# Editing a nanobody against an Fe-S cluster protein

The starting design is a 112-residue nanobody (VHH) seated on a mostly helical face of its target, an Fe-S cluster protein from Bacteria candidate phyla. Every structure here is a prediction, and every binding outcome is inferred from those structures rather than measured.

Target sequence: MAILSADVYKEMILDLYKNPLHRGVLDPCDVWHRDGSMFCGDDITIFIRFGKGKIIEDISHSGHGCAISQAAVSLLTEHVKKKTKDDALHITNEQMVAMLGIPISPARMGCALLGLKALRGALEKET

Starting binder: EVQLVESGGGLVQAGGSLRLSCVASGISVGDLYYAWYRQPPGNERDWVATILNSYKHYADSVKGRFTVSRDNAKNTLYLQMNSLEPEDTATYYCWDTFRKIWGQGTLVTVSS

Backbone model:
């Protein structure tokens, strides 16, 4: 067995698919950005409201997709809430995949990274 | 350098309680995507619980008995273990998901 049990993380992914974190439209928000995946048909919109010091005061996501993309964006938004814009921009693709805890095939990589791509797009709209 | 140090293990009677701590050093507050694992004697490590900020998820075998929490000011992850059973006997490890770092472990022995 690898260091991590894949079955355990699959349960977490399904739980987050059924009970997403930070799902909804954030109004008012300072920036938003929508991104989609040509390979899996998913789309994700990220909404951000900033506080003092460019802290992500509140964040939400909307859209639809497979369990991987929806669980990933739930984990991502939970992770970055109350972090600075700069801290959030330093999240790597490898870190996003690590949050899911399971191996991600090349065919599923776009799904796993979609929320992060949308997050980066939203953050770049903040001046 | 990032290090994780578990403590709080020991010998306890079935039905008893223990609280484990995992102190993280060399990392900034708020980079805490952590899990507890346990390794029973002669077996592989099994996942116990995960914590990411307010999000918590538990293995079925420990739901209702174990609680994970953290104190960001102290860079400390906790595992409160109640209603302990002999099958909970294991070395317990904390795991930093982002950095892929294990602690050295703390032994919990539950006697009947």
């Amino acid at each position: 067995m690898a260091i991590l049990s894949a079955d355990v993380y699959k349960e977490m992914i399904l739980d987050l698919y059924k009970n997403p974190l930070h799902r909804g439209v954030l109004d008012p928000c300072d920036v938003w950005h929508r991104d989609g995946s040509m390979f899996c048909g998913d789309d994700i919109t990220i909404f951000i409201r900033f506080g003092k010091g460019k802290i992500i005061e509140d964040i939400s996501h909307s859209g639809h997709g497979c369990a991987i993309s929806q669980a990933a964006v739930s984990l991502l938004t939970e992770h970055v809430k109350k972090k600075t814009k700069d801290d959030a921009l330093h999240i790597t693709n490898e870190q996003m995949v690590a949050m899911l805890g399971i191996p991600i095939s090349p065919a599923r990589m776009g799904c796993a990274l979609l929320g992060l791509k949308a997050l980066r797009g939203a953050l770049e709209k903040e001046t | 350098e990032v290090q994780l140090v578990e403590s709080g293990g020991g010998l306890v009677q079935a039905g008893g309680s223990l609280r484990l701590s995992c102190v993280a050093s060399g990392i900034s507050v708020g980079d805490l995507y952590y899990a507890w694992y346990r390794q029973p004697p002669g077996n592989e490590r099994d996942w116990v619980a995960t914590i990411l900020n307010s999000y918590k998820h538990y293995a079925d075998s420990v739901k209702g008995r174990f609680t994970v929490s953290r104190d960001n000011a102290k860079n400390t992850l906790y595992l409160q273990m109640n209603s302990l059973e002999p099958e909970d006997t294991a070395t317990y490890y904390c795991w930093d998901t982002f950095r892929k770092i294990w602690g050295q472990g703390t032994l919990v022995t539950v006697s009947s």

Numbering runs sequentially along each chain, not by an antibody scheme.

The binder's CDR2 loop lays L52 and Y55 against a largely nonpolar patch, while N53 and S54 hydrogen-bond to target E78. Y33 in CDR1 and F98 in CDR3 both meet target M99, and framework residues Y37 and W47 rest against target L4 and V8, respectively.

Each variant edits the binder and is compared with the incumbent, the leading design at that point. The starting design is the first incumbent.

## G30W and Y55V

Q: The backbone of G30 hydrogen-bonds to target K83, while Y55 lies against target M12, L16 and L21 and bonds to D15. What do tryptophan and valine do in their places?

A: They are predicted to weaken binding greatly, and no reliable pose emerges. Valine probably cannot span the patch that tyrosine covers, though tryptophan may also crowd CDR1.

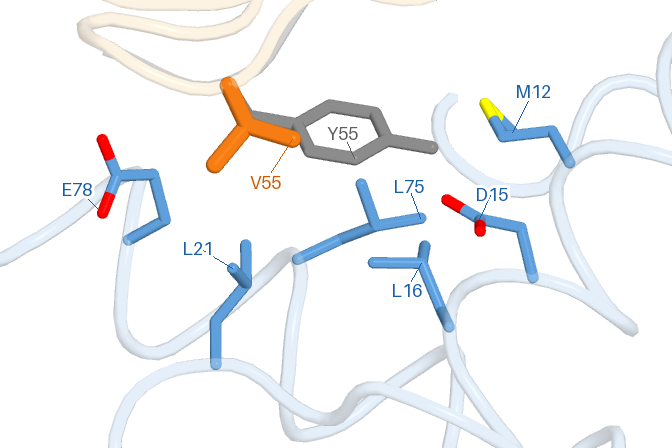
Y55V, overlaid on the earlier pose, with the old side chain gray, the new one orange and target residues including M12, D15, L16 and L21 blue. Throughout, dashed lines are the polar contacts of just the one model drawn; the text follows the consensus of the predictions, so the two can differ.

## Y33G and R99N

Q: Binder Y33 leans on target M99 and hydrogen-bonds to its backbone, while binder R99 has no lasting contact. What if they become glycine and asparagine?

A: The pair is predicted to impair binding, and the binder's placement becomes uncertain. Losing the tyrosine is the likelier cause, since glycine offers neither ring nor hydroxyl.

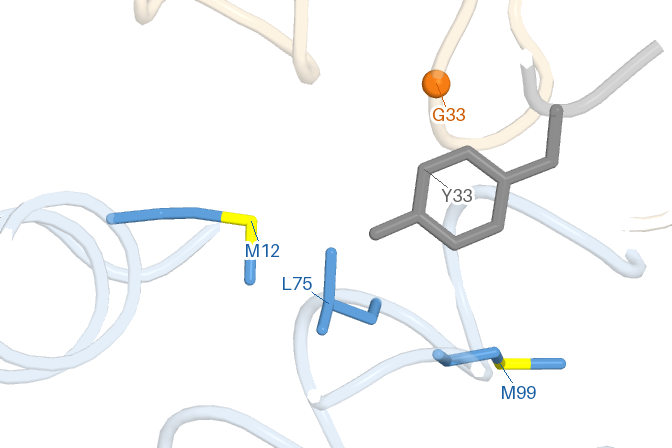
Y33G beside target M12, L75 and M99.

## N53Q and H57R

Q: N53 touches target E78 and bonds to its backbone, and H57 rests against target M12 and D15. How do the longer glutamine and arginine fare?

A: This variant is predicted to improve binding and becomes the incumbent. Q53 still touches target E78 but bonds to the backbone of H79, and R57 stays against target M12. The backbone of binder Y55 gains a hydrogen bond to target E78. CDR2 may be seated more snugly, though neither edit can be credited alone.

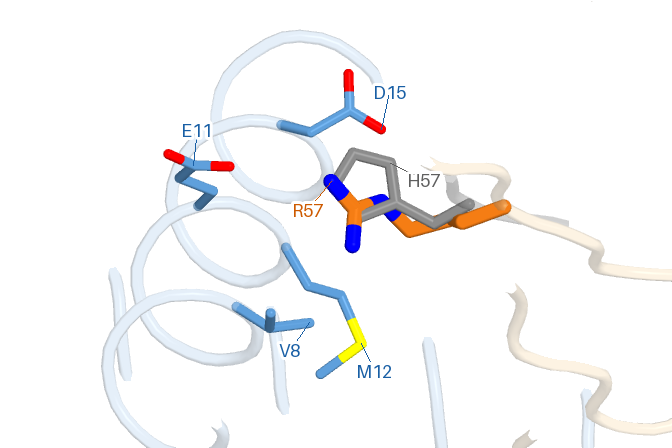
H57R beside target V8, E11, M12 and D15.

## L52V and S54G

Q: L52 nestles among target L75, E78 and H79, and S54 bonds to target E78 through both backbone and side chain. What comes of trimming them to valine and glycine?

A: Trimming is predicted to weaken binding sharply, leaving no dependable pose. Valine may fall short of leucine's partners, while glycine removes a hydroxyl and may loosen the loop.

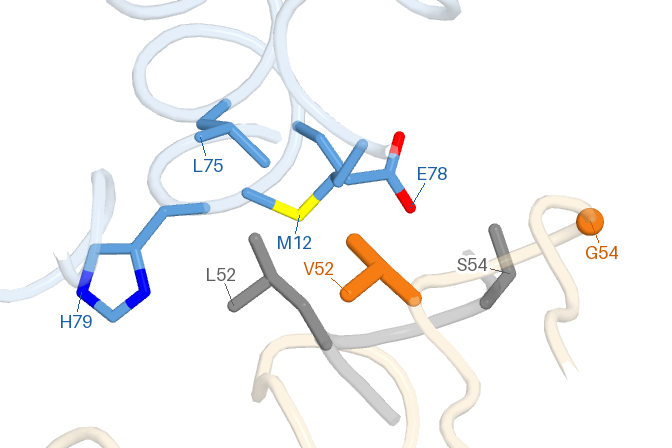
L52V and S54G beside target L75, E78 and H79.

## Y33N, S54G and Y55T

Q: Y33 holds target M99, S54 and Y55 bond to target E78, and Y55 also covers target M12, L16, L21 and L75. What happens with asparagine, glycine and threonine?

A: Together they are predicted to impair binding. The model cannot place this variant with confidence, plausibly because the small replacements give up the surface that the aromatic rings bury.

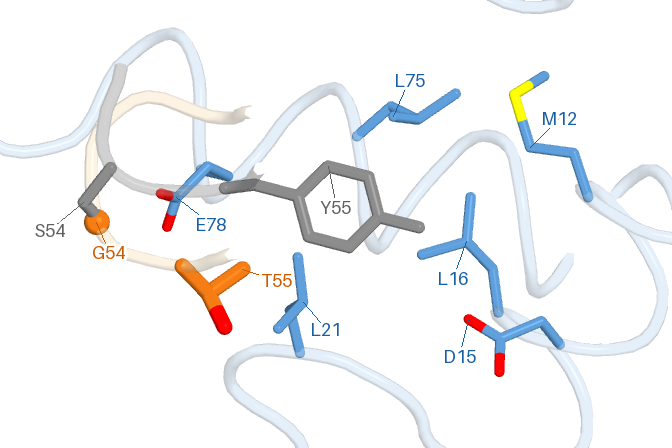
Y55T and S54G beside target M12, L16, L21 and E78.

## Q53N and S54D

Q: Q53 touches target E78 and bonds to the backbone of H79, while S54 bonds to target E78. What follows from restoring asparagine and putting aspartate next to it?

A: The combination is predicted to strengthen binding greatly, so the incumbent now carries N53, D54 and R57. N53 regains its bond to the backbone of target E78. D54 keeps a backbone hydrogen bond to that glutamate and adds a salt bridge to target K81. The bridge may outweigh the repulsion between the neighbouring acids, but the two edits' shares cannot be separated.

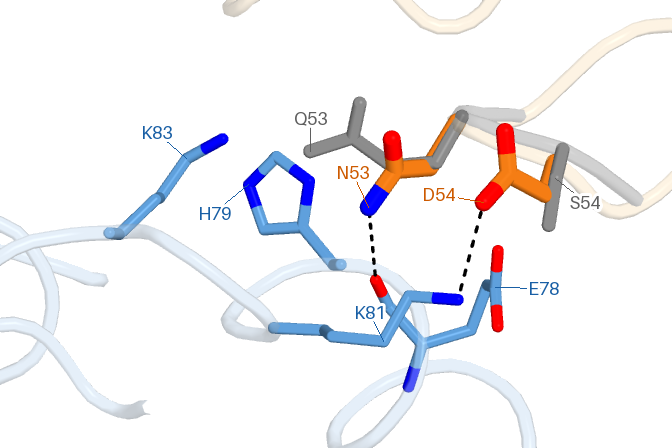
Q53N and S54D beside target E78, H79, K81 and K83.

## D54P and T97N

Q: D54 engages target E78 and K81, whereas T97 only grazes target Y9 and A98. What do proline and asparagine change?

A: They are predicted to impair binding severely, and no trustworthy pose remains. Proline has neither a charge nor a backbone NH and restricts the loop's shape, so it is the likelier culprit.

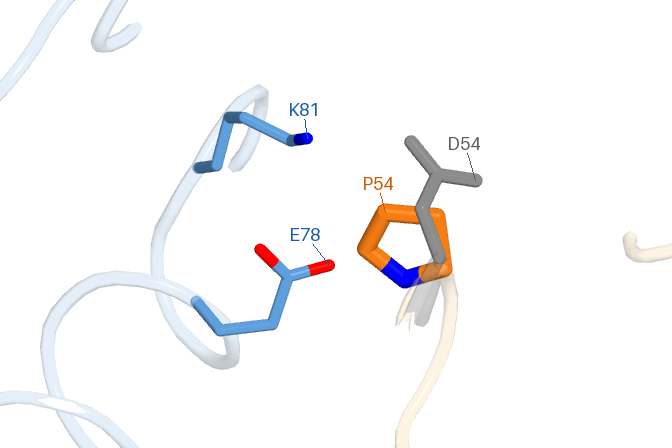
D54P, overlaid on the earlier pose, beside target E78 and K81.

## G30I and W95K

Q: G30 has no stable contact in this incumbent, and binder W95 rests against target L4. How does a variant with isoleucine and lysine compare?

A: It is predicted to weaken binding markedly. I30 just brushes target K83, and K95 finds no regular partner. Binder Y37 and W102 also lose target L4, and binder F98 loses target Q95. The tryptophan may support a nonpolar cluster that lysine cannot, although I30 could contribute.

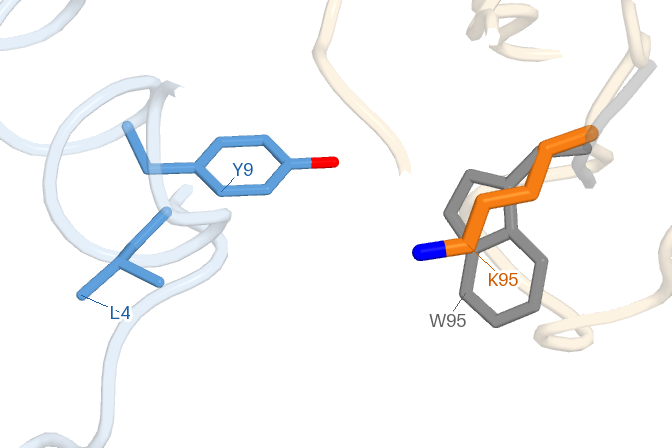
W95K beside target L4 and Y9.

## L52M and F98T

Q: L52 contacts target L75, E78 and H79, and binder F98 lies across target H79, Q95 and M99. What if methionine and threonine stand in?

A: The exchange is predicted to impair binding heavily. M52 touches target L75 and M99, and T98 touches target A98, so neither reaches H79. Binder Y33 and T97 pick up target Y9, but D54 loses its salt bridge. The gains apparently cannot offset those losses.

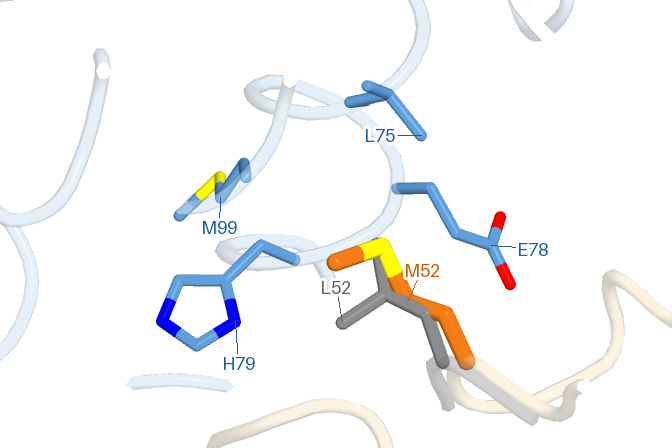
L52M beside target L75, E78, H79 and M99.

## G30R, N53L and D54N

Q: G30 lacks a steady partner, N53 and D54 bond to target E78, and D54 pairs with target K81. Where do arginine, leucine and asparagine lead?

A: The trio is predicted to weaken binding substantially, and the binder shifts. R30 sits near the equally positive target K83, L53 meets target L21, L75 and E78, and N54 holds nothing consistently. Binder L52 trades target L75 and H79 for Y9 and M12. Losing its polar anchors probably lets CDR2 slide.

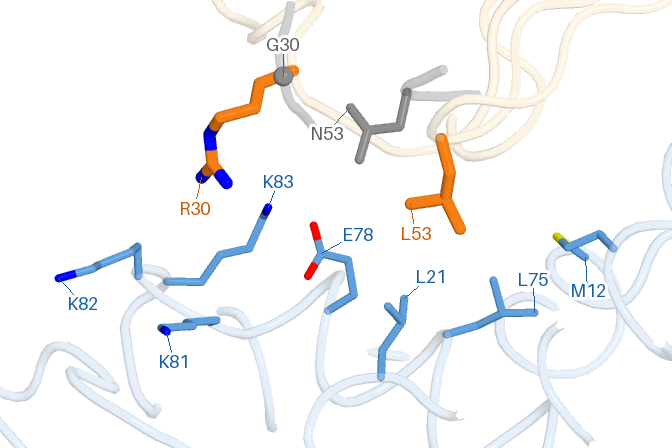
N53L and G30R, with the old binder overlaid on the new pose, beside target L21, L75, E78 and K83.

## Y33R, L52P and D54P

Q: Y33 meets target M99, L52 meets target L75, E78 and H79, and D54 bridges to target K81. What is the effect of an arginine and two prolines?

A: These edits are predicted to impair binding drastically, with no clear pose. The prolines may distort CDR2, while arginine puts a charge where a ring met methionine.

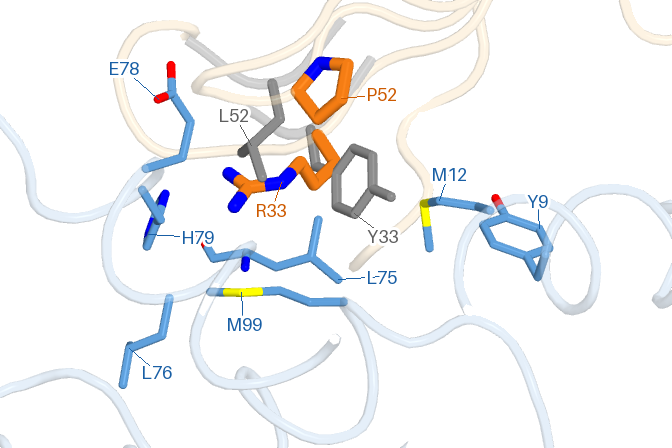
Y33R and L52P, overlaid on the earlier pose, beside target L75, E78, H79 and M99.

## L52I, Y55E and R57Y

Q: L52 and Y55 share target L75 and E78, and Y55 extends to target M12, L16 and L21. R57 touches target M12 and bonds to the backbone of V8. How do isoleucine, glutamate and tyrosine perform?

A: The set is predicted to weaken binding greatly, and the pose is unresolved. Glutamate seems ill suited to a nonpolar patch flanked by target D15 and E78, though any of the edits could matter.

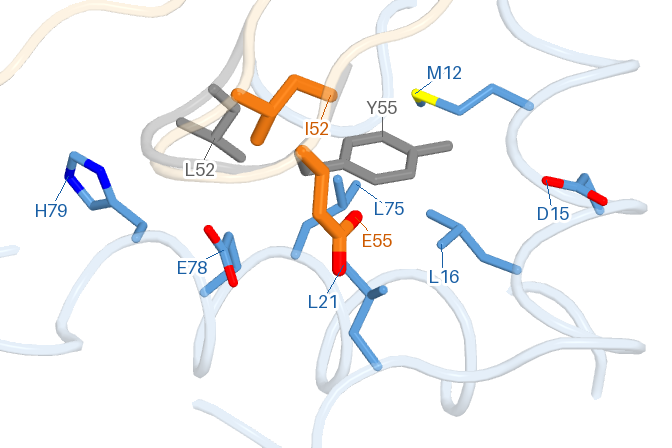
Y55E and L52I, overlaid on the earlier pose, beside target D15, L16, L21, L75 and E78.

## Y33K and F98H

Q: Binder Y33 and F98 both touch target M99, with F98 also reaching target H79 and Q95. What happens with lysine and histidine?

A: This pair is predicted to impair binding strongly. The binder adopts another pose, with K33 against target V8 and H98 against target L4. The more polar side chains probably fail to hold the surface around target M99.

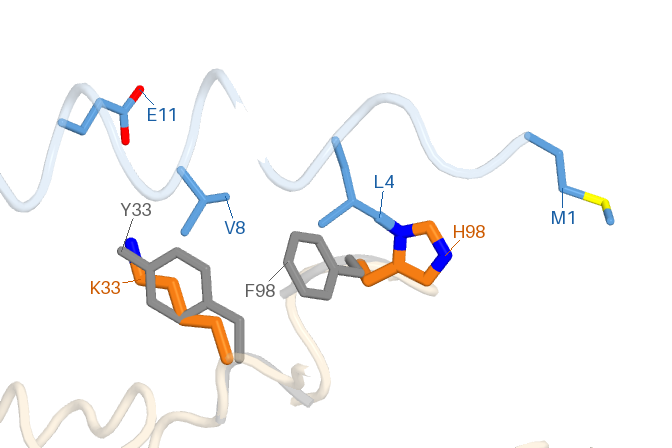
F98H and Y33K, with the old binder overlaid on the new pose, beside target M1, L4, V8 and E11.

## R57Y, T97Y and F98Q

Q: R57 contacts target V8 and M12, T97 skims target Y9 and A98, and F98 covers target H79, Q95 and M99. What do two tyrosines and a glutamine bring?

A: They are predicted to weaken binding severely. With no credible pose, contacts cannot explain the result, but the added rings seem not to compensate for the side chains removed.

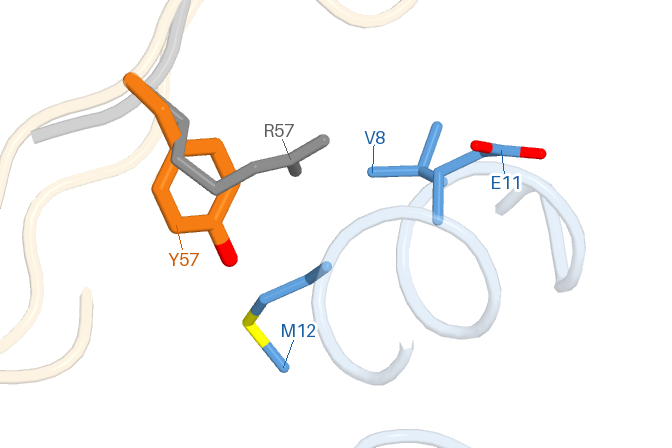
R57Y, overlaid on the earlier pose, beside target V8, E11 and M12.

## L52I and Y55K

Q: L52 sits against target L75, E78 and H79, while Y55 spans the neighbouring nonpolar patch. How does isoleucine fare when paired with lysine at 55?

A: The variant is predicted to impair binding sharply. In a shifted pose, I52 retains target L75 and E78, and K55 touches target L21 and forms a salt bridge with E78. Binder Y33 and W47 gain contacts, but D54 loses its bonds to target E78 and K81, and R57 leaves target M12. A new salt bridge seems poor compensation for the ring's coverage and the loop's anchors.

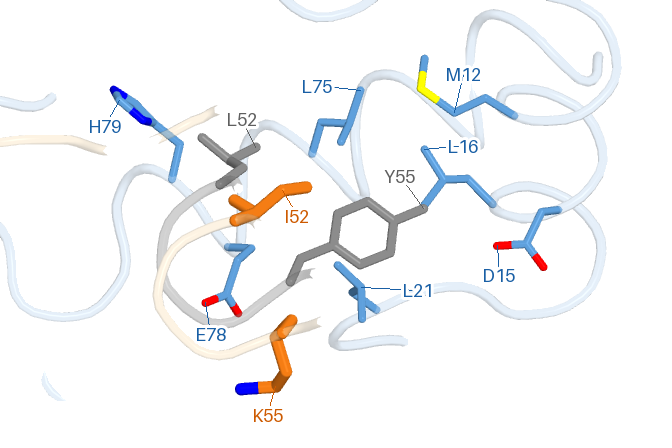
Y55K and L52I beside target M12, L21, L75, E78 and H79.

## G30S, Y34F and R99N

Q: None of binder G30, Y34 and R99 touches the target consistently. What results from serine, phenylalanine and asparagine?

A: The variant is predicted to improve binding, and all three edits pass into the incumbent. The backbone of S30 bonds to target K83, as glycine's does in the starting design, and binder N53 gains a bond to the backbone of target K81. F34 and N99 make no lasting contact. The benefit may come indirectly through loop shape, and no single edit can claim it.

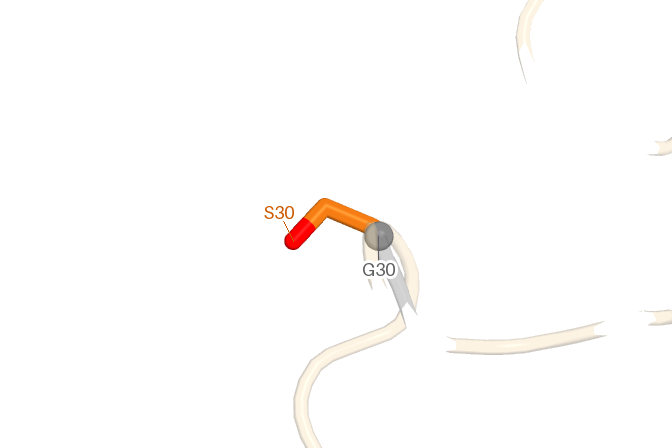
G30S, with no target residue close enough to draw.

## N53S and D54V

Q: N53 bonds to the backbones of target E78 and K81, and D54 engages the same residues. What do serine and valine make of this site?

A: They are predicted to weaken binding greatly, and the binder has no convincing placement. Serine may be too short to reproduce asparagine's bonds, and valine cannot form a salt bridge.

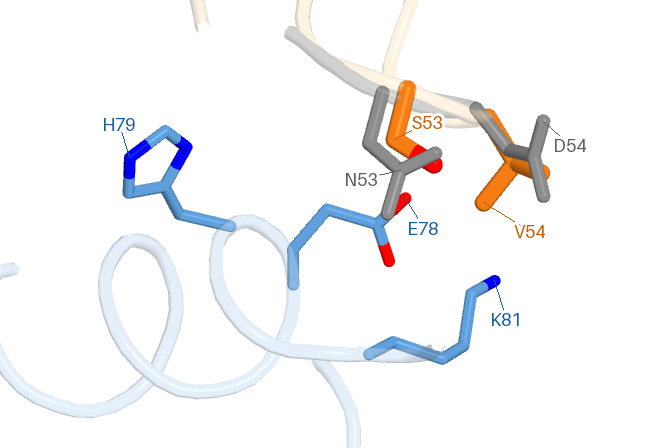
N53S and D54V, overlaid on the earlier pose, beside target E78, H79 and K81.

## The final design

The best design overall carries G30S, Y34F, S54D, H57R and R99N, a combination predicted to strengthen binding greatly over the start. Its confidently modelled interface also includes salt bridges from binder D31 to target K83 and from binder R57 to target D15.

Final binder: EVQLVESGGGLVQAGGSLRLSCVASGISVSDLYFAWYRQPPGNERDWVATILNDYKRYADSVKGRFTVSRDNAKNTLYLQMNSLEPEDTATYYCWDTFNKIWGQGTLVTVSS

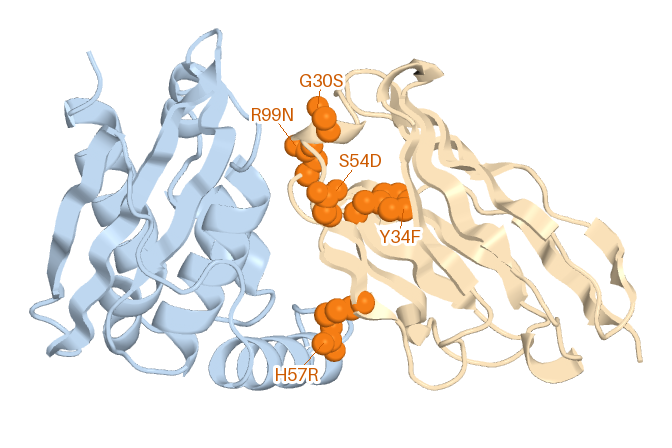
The final complex, with the target pale blue, the binder pale orange and side chains that differ from the start as orange spheres.

## What this target wants from a binder

The predictions favor a nonpolar core with polar anchors at its rim, although edits made in groups leave each position's role an inference. In the core, they favor leucine at binder position 52 against target L75 and H79, and tyrosine at 55 across target L16, L21 and L75. They also favor aromatic rings at 33 and 98 around target M99, with tryptophan retained at 95.

At the rim, the favored binder residues are asparagine at 53 for the backbones of target E78 and K81, aspartate at 54 for the charge of K81, and arginine at 57 beside target M12 and D15. Position 30 does best in variants that keep it small, while 34 and 99 accept the replacements tried.

The predictions argue against prolines in CDR2, small or charged replacements for the interface rings, and even similar-sized substitutes for L52. They also give little reward for new contacts gained at the expense of the anchors on target E78 and K81.